# Fitting a nanobody to the bacterial ribonuclease P protein

An arginine on a β-strand is the most distinctive residue of this site: it offers the starting nanobody both a charged side chain and a backbone to hydrogen-bond with. It belongs to the protein component of bacterial ribonuclease P, the enzyme that trims the 5′ leader from precursor tRNA. All structures and binding changes here are computed predictions, not experimental observations.

Target sequence: MSTARFDRRARLLDKSDFSALFERAERSADRYFAVLARPNGLGHPRLGLAISKRSAKLAVVRNGIKRVIRESFRVRQQLLGSNDFVVLGRPGIAGTANQAYFESLEGHWRRLVKRCARS

Starting nanobody: EVQLVESGGGLVQPGGSLRLSCAASGRSLGDSEMAWYRQAPGKGRELVAGITPEDLAGYADSVKGRFTISRDNAKNTLYLQMNSLRPEDTAVYYCAAALDPNGVTTGSGEDYYPYWGQGTLVTVSS

This is the structural model for those sequences.
């Protein structure tokens, strides 16, 4: 399973969902990730991912980052509300311990849940 | 200091094409979330298209299939290719950037973007 094909499939939101996110999303970004979120009305959260070669050159590194994102999402699922989230890797984020990715994502989840509840 | 300068606007007939450019200085576009916004007379600013550092692009429904956002990091320039132009596309077009933060940046809509150009006018009229 190639990284490019998995990345497209890991984006559970199609192109129209990405455009809607750009138009109306709450956004949170730091040096590791940019995360877009919006309420979805489904009663549960959803996750899309985009971790490209710009983020990390090696496929094994990209897959590792994706696993961190999915694990963070899974653990926080009950707190994420009825929101869609798309996590974008920032350029050049390889070479960092996984703990930094987890801490980054934790901050993004908390800020975005709060912002989406107010929007 | 970050500066964004739009160019390429002008008068064009319905069905025509224009390509807008946004030249950035003071910082690289490669790490920035960028967008094109437009403001028609008497209206608020609205999103036209956005692009991420990962080259994911999103479009307003009114321009999907007609407009294409792109960038050239070597020239530090953002583009908007506008095809099949309509009179309702008449507006001042603005380039906006959320340049790579060392801290945390949050926002929605235009509030997410701290840097803006001065705009370039596009008039679509017969």
């Amino acid at each position: 399973m190639s990284t490019a094909r998995f990345d497209r499939r890991a984006r559970l939101l199609d192109k129209s969902d990405f455009s809607a996110l750009f138009e109306r999303a709450e956004r949170s970004a730091d040096r590791y990730f940019a995360v877009l979120a919006r309420p979805n009305g489904l009663g549960h959260p959803r996750l899309g991912l985009a971790i490209s070669k710009r983020s990390a050159k090696l496929a094994v590194v990209r897959n590792g980052i994706k696993r961190v994102i999915r694990e963070s999402f899974r653990v926080r699922q009950q707190l994420l509300g009825s929101n869609d989230f798309v996590v974008l890797g920032r350029p050049g984020i390889a070479g960092t311990a996984n703990q930094a990715y987890f801490e980054s994502l934790e901050g993004h989840w908390r800020r975005l849940v709060k912002r989406c509840a107010r929007s | 200091e970050v500066q964004l300068v739009e160019s390429g606007g002008g008068l064009v007939q319905p069905g025509g094409s224009l390509r807008l450019s946004c030249a950035a200085s003071g910082r690289s576009l490669g790490d920035s979330e960028m967008a094109w916004y437009r403001q028609a007379p008497g209206k608020g600013r609205e999103l036209v298209a956005g692009i991420t550092p990962e080259d994911l692009a999103g479009y307003a429904d009114s321009v999907k299939g007609r407009f294409t956002i792109s960038r050239d990091n070597a020239k530090n320039t953002l583009y908007l290719q506008m095809n099949s132009l309509r009179p309702e596309d008449t507006a001042v077009y603005y380039c906006a950037a959320a340049l790579d933060p060392n801290g945390v940046t949050t926002g929605s809509g235009e509030d997410y973007y701290p840097y803006w150009g001065q705009g370039t006018l596009v008039t679509v009229s017969s």

Numbering is sequential along each chain and follows no antibody scheme. That arginine is target Arg27, which forms a salt bridge with binder Glu33. The nanobody's CDR3 runs along the same strand, while CDR2 reaches from target Phe18 and Phe22, on a helix, across to target Leu88 and Pro91. Each mutant is built on the baseline, meaning the best design so far, and compared with it.

## 1. p.Gly107Trp

Predicted affinity falls sharply with p.Gly107Trp in CDR3. The glycine makes a main-chain hydrogen bond to the backbone of target Arg27, whereas the tryptophan mutant cannot be placed reliably on the target. A bulky indole probably has no room where the chains run so close. Gly107 stays.

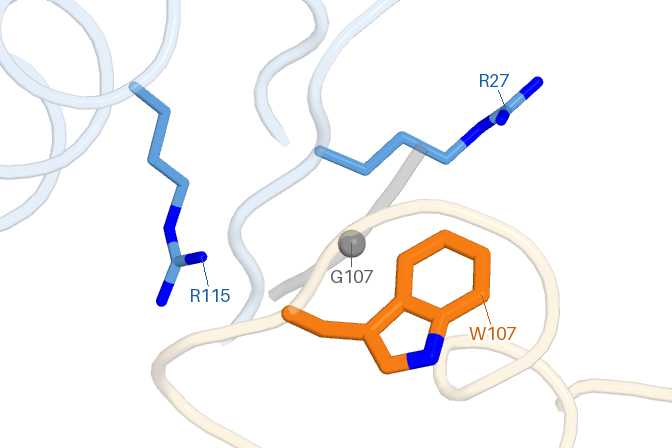
The p.Gly107Trp site, with the old residue in gray, the new side chain in orange, and target Arg27 and Arg115 in blue. These views use one predicted model apiece and draw its polar contacts as dashes; the text follows the consensus of the predictions, so the two can differ.

## 2. p.Thr106Tyr

The CDR3 mutation p.Thr106Tyr is predicted to be harmless, with no real gain. Threonine rests against target Ser28 and Arg115, and tyrosine keeps both while reaching target Arg111. Aromatic rings can lie favorably against arginines, but the extra reach brings no evident benefit here, so the baseline is unchanged.

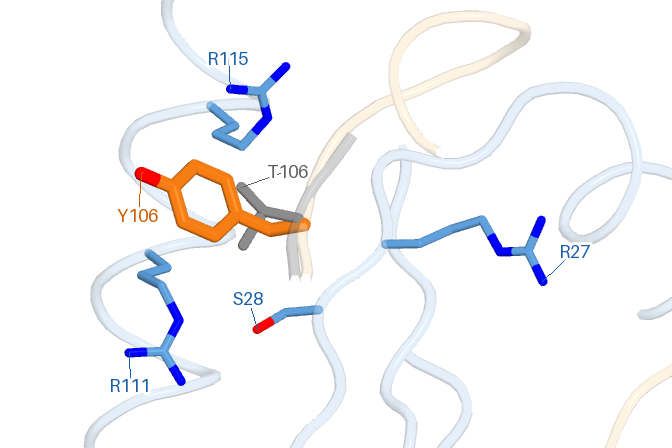
Close-up of p.Thr106Tyr with target Arg27, Ser28, Arg111 and Arg115.

## 3. p.Tyr112Asn

With p.Tyr112Asn, also in CDR3, predicted affinity holds about level. The smaller asparagine still touches target Arg27. That arginine loses its hydrogen bond to binder Tyr113 but gains a salt bridge to binder Asp100, and binder Glu33 and Glu54 pick up packing on target Leu88 and Ala50, respectively. These adjustments may offset the missing ring. The mutation is not kept.

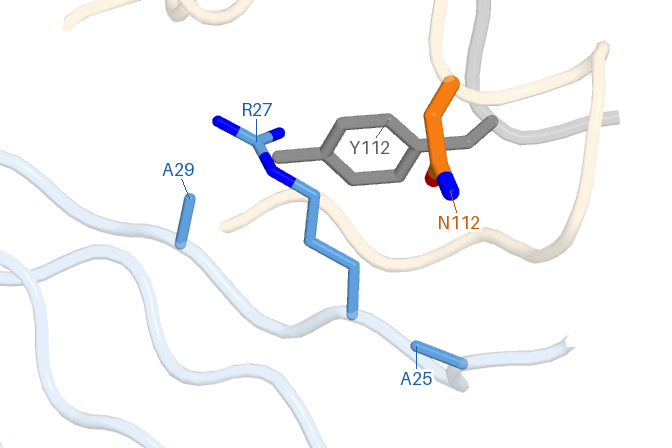
Close-up of p.Tyr112Asn with target Ala25, Arg27 and Ala29.

## 4. p.Pro53Phe

The CDR2 mutant p.Pro53Phe is predicted to bind much more tightly. Proline packs only against target Pro91, while phenylalanine spreads across target Ala34, Leu88, Gly89, Arg90 and Pro91. The backbone hydrogen bond to target Arg54 survives, and neighboring binder Glu54 gains a hydrogen bond to target Ser52.

The likely explanation is that the ring covers a largely nonpolar patch that proline is too short to fill, shielding it from water without sacrificing the existing polar contact. This mutant becomes the baseline.

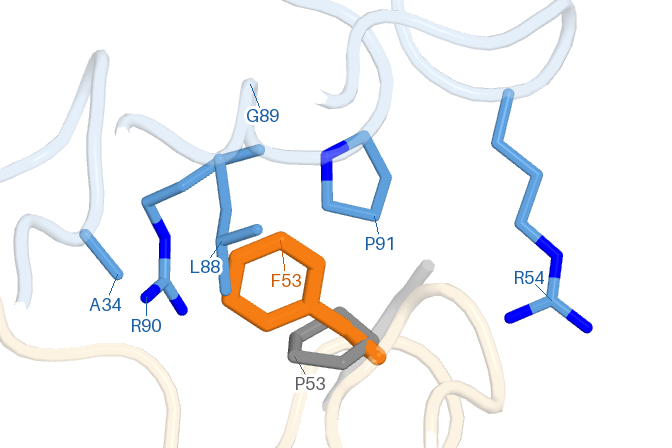
Close-up of p.Pro53Phe with target Ala34, Arg54, Leu88, Gly89, Arg90 and Pro91.

## 5. p.Gly50Ser

In CDR2, p.Gly50Ser is expected to hurt. Glycine only grazes target Phe22, while serine hydrogen-bonds to target Arg27, and binder Leu56 gains contact with that phenylalanine. However, binder Tyr59 loses its backbone hydrogen bond to target Ser19. Even a small side chain may shift how CDR2 sits on the helix, costing more than the new bond returns. Gly50 stays.

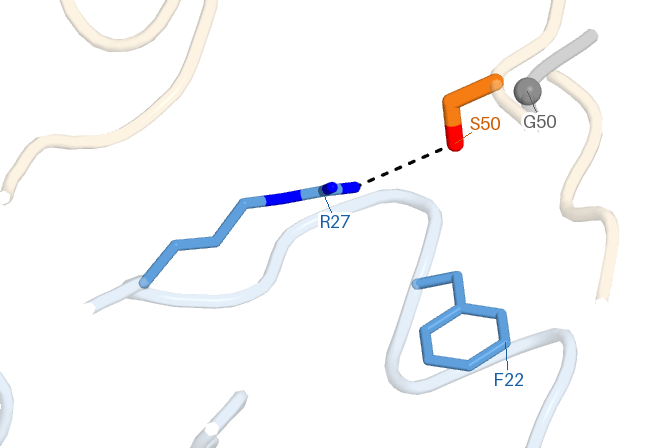
Close-up of p.Gly50Ser with target Phe22 and Arg27.

## 6. p.Gly107Asn

The CDR3 mutant p.Gly107Asn is predicted to bind far worse. Asparagine preserves the backbone bond to target Arg27, and new hydrogen bonds link binder Gly30 to target Arg54 and binder Thr106 to target Ser28. The contacts therefore do not explain the loss. Since tryptophan also fares badly, the position may need glycine's small size or backbone freedom. The mutation is dropped.

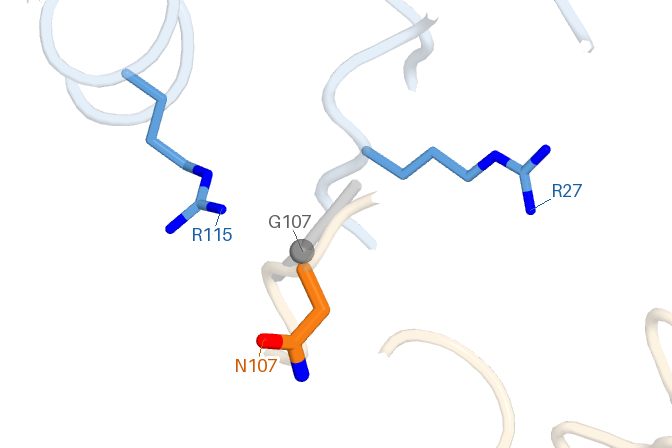
Close-up of p.Gly107Asn with target Arg27 and Arg115.

## 7. p.Gly50Trp + p.Ser108Tyr + p.Gly109Ile

Combining p.Gly50Trp + p.Ser108Tyr + p.Gly109Ile is predicted to be very harmful. In the baseline, binder Gly50 and Gly109 just brush target Phe22 and Ala25, respectively, and binder Ser108 lies against target Glu26. With all three enlarged, no trustworthy binding arrangement emerges. Crowding in CDR2 or CDR3 is plausible, but no single mutation can be blamed, and none is kept.

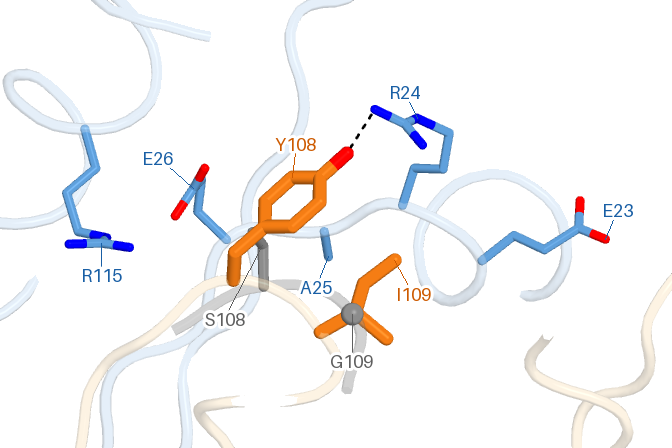
Close-up of p.Ser108Tyr + p.Gly109Ile with target Glu23, Arg24, Ala25, Glu26 and Arg115.

## 8. p.Gly30Arg

Predicted affinity hardly moves with p.Gly30Arg in CDR1. Glycine skims target Arg54 and Pro91, and the new arginine finds no lasting partner, although binder Asp31 gains a salt bridge to target Arg54. The long side chain probably points into solvent. The baseline stands.

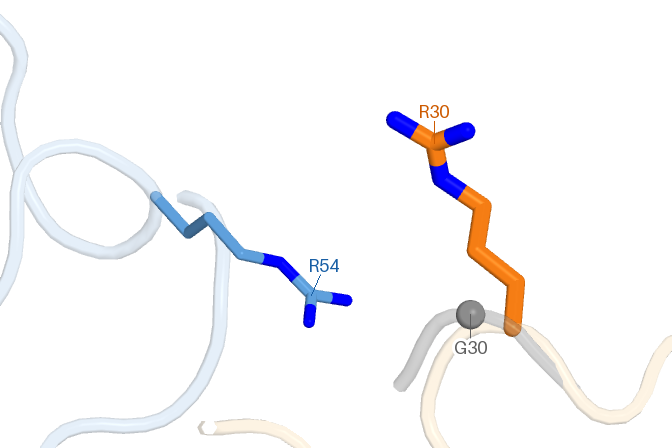
Close-up of p.Gly30Arg with target Arg54.

## 9. p.Asp55Asn

The CDR2 mutation p.Asp55Asn is expected neither to help nor to hurt. Aspartate forms a salt bridge with target Arg54, which the neutral asparagine scarcely contacts. Exposed ion pairs often contribute little because water solvates the separate charges well, and that may apply here. Asp55 remains.

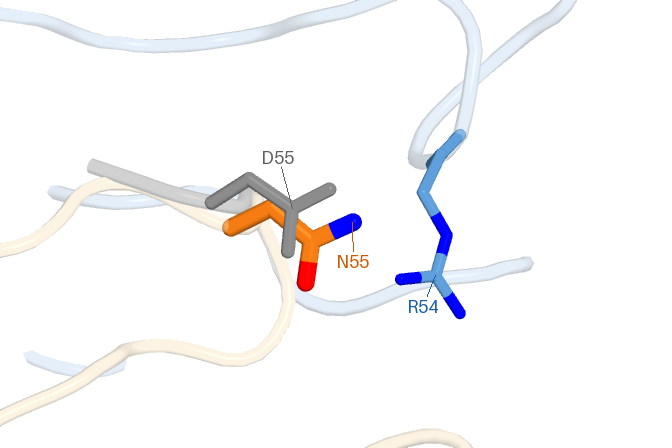
Close-up of p.Asp55Asn with target Arg54.

## 10. p.Tyr112Trp

Predicted affinity rises with p.Tyr112Trp in CDR3. Tryptophan keeps tyrosine's contact with target Arg27 and extends to target Ala29. Elsewhere, binder Glu33 gains packing against target Phe22 and Arg27, and binder Gly30 gains a backbone hydrogen bond to target Arg54.

An indole offers a broad face for an arginine to lie against. Because asparagine does about as well as tyrosine, the gain probably reflects tryptophan's added coverage more than aromaticity alone. Trp112 joins Phe53 in the baseline.

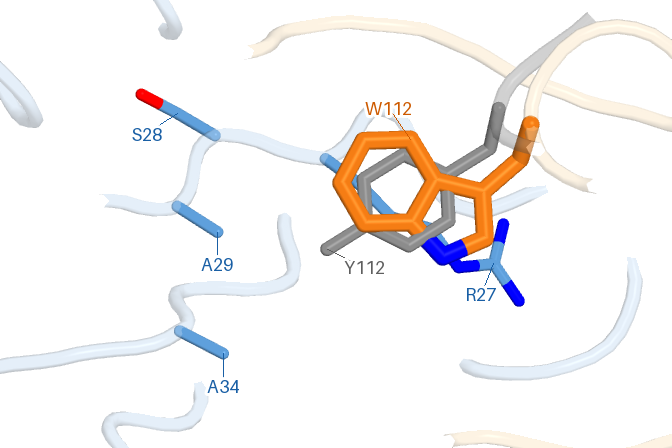
Close-up of p.Tyr112Trp with target Arg27, Ser28, Ala29 and Ala34.

## 11. p.Asp31Asn

The CDR1 mutant p.Asp31Asn is predicted to bind about as well as the baseline. Both side chains, similar in shape, sit against target Pro91, a contact with no obvious need for charge. The baseline does not change.

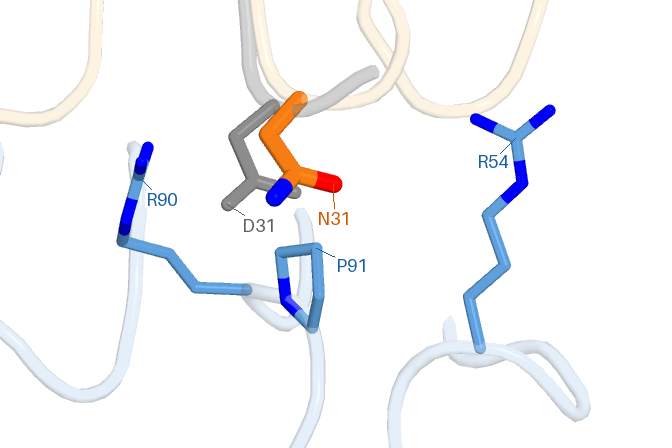
Close-up of p.Asp31Asn with target Arg54, Arg90 and Pro91.

## 12. p.Gly58Thr

A steep fall in predicted affinity follows p.Gly58Thr in CDR2. Glycine lightly touches target Phe18, Ser19 and Phe22. Threonine packs against the last of these, but binder framework residue Leu47 loses its own contact there. Binder Tyr59 also loses its backbone bond to target Ser19, and binder Glu54 leaves target Ala50. The branched side chain may wedge the nanobody away from the helix. It is not kept.

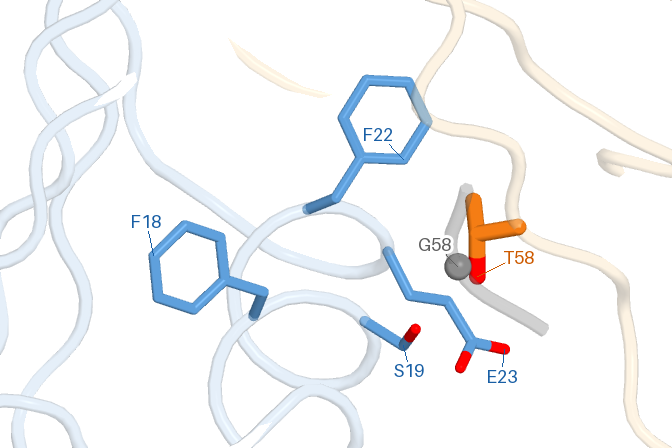
Close-up of p.Gly58Thr with target Phe18, Ser19, Phe22 and Glu23.

## 13. p.Asp31Asn + p.Glu54Val + p.Gly58Ala

Together, p.Asp31Asn + p.Glu54Val + p.Gly58Ala are predicted to be helpful. In CDR1, Asn31 stays against target Pro91 and adds a hydrogen bond to target Arg54. In CDR2, Val54 simply rests on target Ser52, giving up glutamate's hydrogen bond to it and its packing on target Ala50 and Leu88. Binder Ala58 turns glycine's glancing contacts with target Phe18, Ser19 and Phe22 into proper packing. Meanwhile, binder Glu33 and Thr106 lose packing on target Arg27 and Arg111, respectively.

A methyl group filling a shallow gap against the helix is an attractive explanation. However, only p.Asp31Asn has been tried alone, with a neutral result, so the credit belongs to the set. All three enter the baseline.

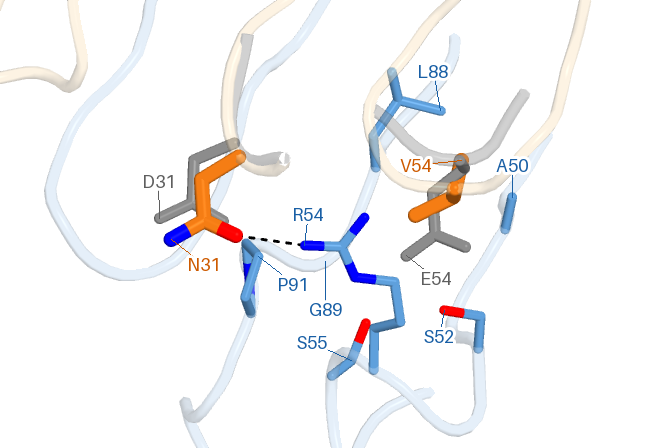
Close-up of p.Asp31Asn + p.Glu54Val with target residues including Ala50, Ser52, Arg54, Leu88 and Pro91.

## 14. p.Ala58Leu

With p.Ala58Leu in CDR2, the nanobody is predicted to bind much more weakly. Leucine meets target Phe18, Ser19 and Phe22 just as alanine does, while binder Thr52 loses contact with target Phe18. That change alone seems small for so large a drop, but alongside the threonine result it suggests room for little more than a methyl. Ala58 stays.

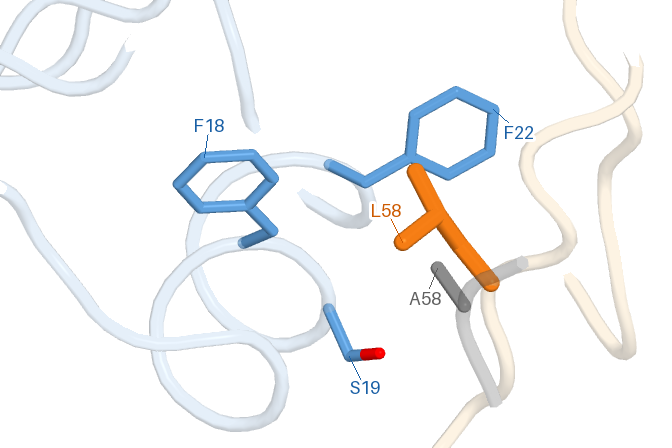
Close-up of p.Ala58Leu with target Phe18, Ser19 and Phe22.

## 15. p.Pro101Gln + p.Gly107Thr + p.Ser108Glu

The CDR3 combination p.Pro101Gln + p.Gly107Thr + p.Ser108Glu is expected to hurt badly. In the baseline, binder Pro101 lies against target Ala29, Asp30 and Arg90, binder Gly107 bonds to the backbone of target Arg27, and binder Ser108 meets target Glu26. Their replacements make only marginal contacts. Binder Thr105 also loses its backbone bond to target Ala29, binder Trp112 leaves that alanine, and binder Val104 leaves target Arg111.

CDR3 appears to peel off the strand. This fits the other substitutions at position 107, though losing proline's rigidity or placing an acid near target Glu26 could contribute. None is kept.

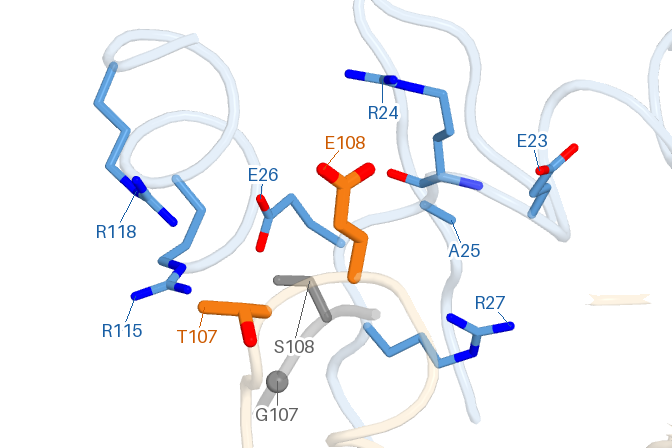
Close-up of p.Gly107Thr + p.Ser108Glu with target residues including Arg24, Ala25, Glu26, Arg27 and Arg115.

## What this target wants from a binder

The best design is mutant 13, carrying p.Asp31Asn + p.Pro53Phe + p.Glu54Val + p.Gly58Ala + p.Tyr112Trp. It is predicted to bind far better than the start, and its interface is modelled with confidence.

Final sequence: EVQLVESGGGLVQPGGSLRLSCAASGRSLGNSEMAWYRQAPGKGRELVAGITFVDLAAYADSVKGRFTISRDNAKNTLYLQMNSLRPEDTAVYYCAAALDPNGVTTGSGEDWYPYWGQGTLVTVSS

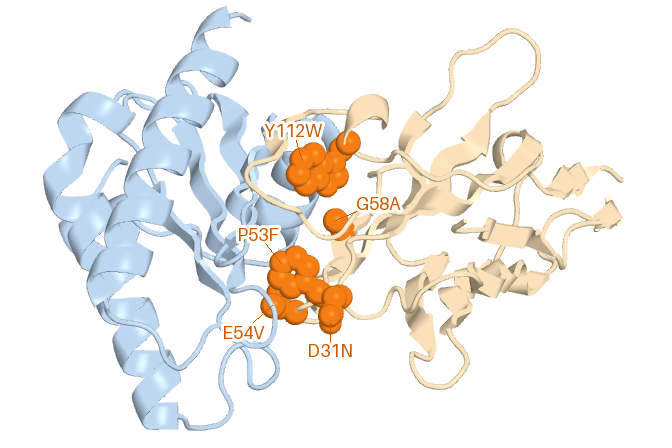
The final complex, with the target in pale blue, the binder in pale orange, and side chains that differ from the start as orange spheres.

The predictions favor large aromatic side chains where there is surface to cover: phenylalanine at binder position 53, over target Ala34 and Leu88 through Pro91, and tryptophan at 112, against target Arg27 and Ala29. Where the chains approach closely, they favor small binder residues: glycine at 50 and 107, and alanine at 58, whose benefit appears in company with Asn31 and Val54. The best model also keeps binder Thr105 and Gly107 paired with the target strand, and binder Glu33 salt-bridged to target Arg27.

The changes to avoid, on these predictions, are replacing binder Gly107 or Gly50 and going larger than alanine at 58. Despite the site's many arginines, single charge changes at binder positions 30, 31 and 55 make little predicted difference, so fit and backbone pairing look like the better guides.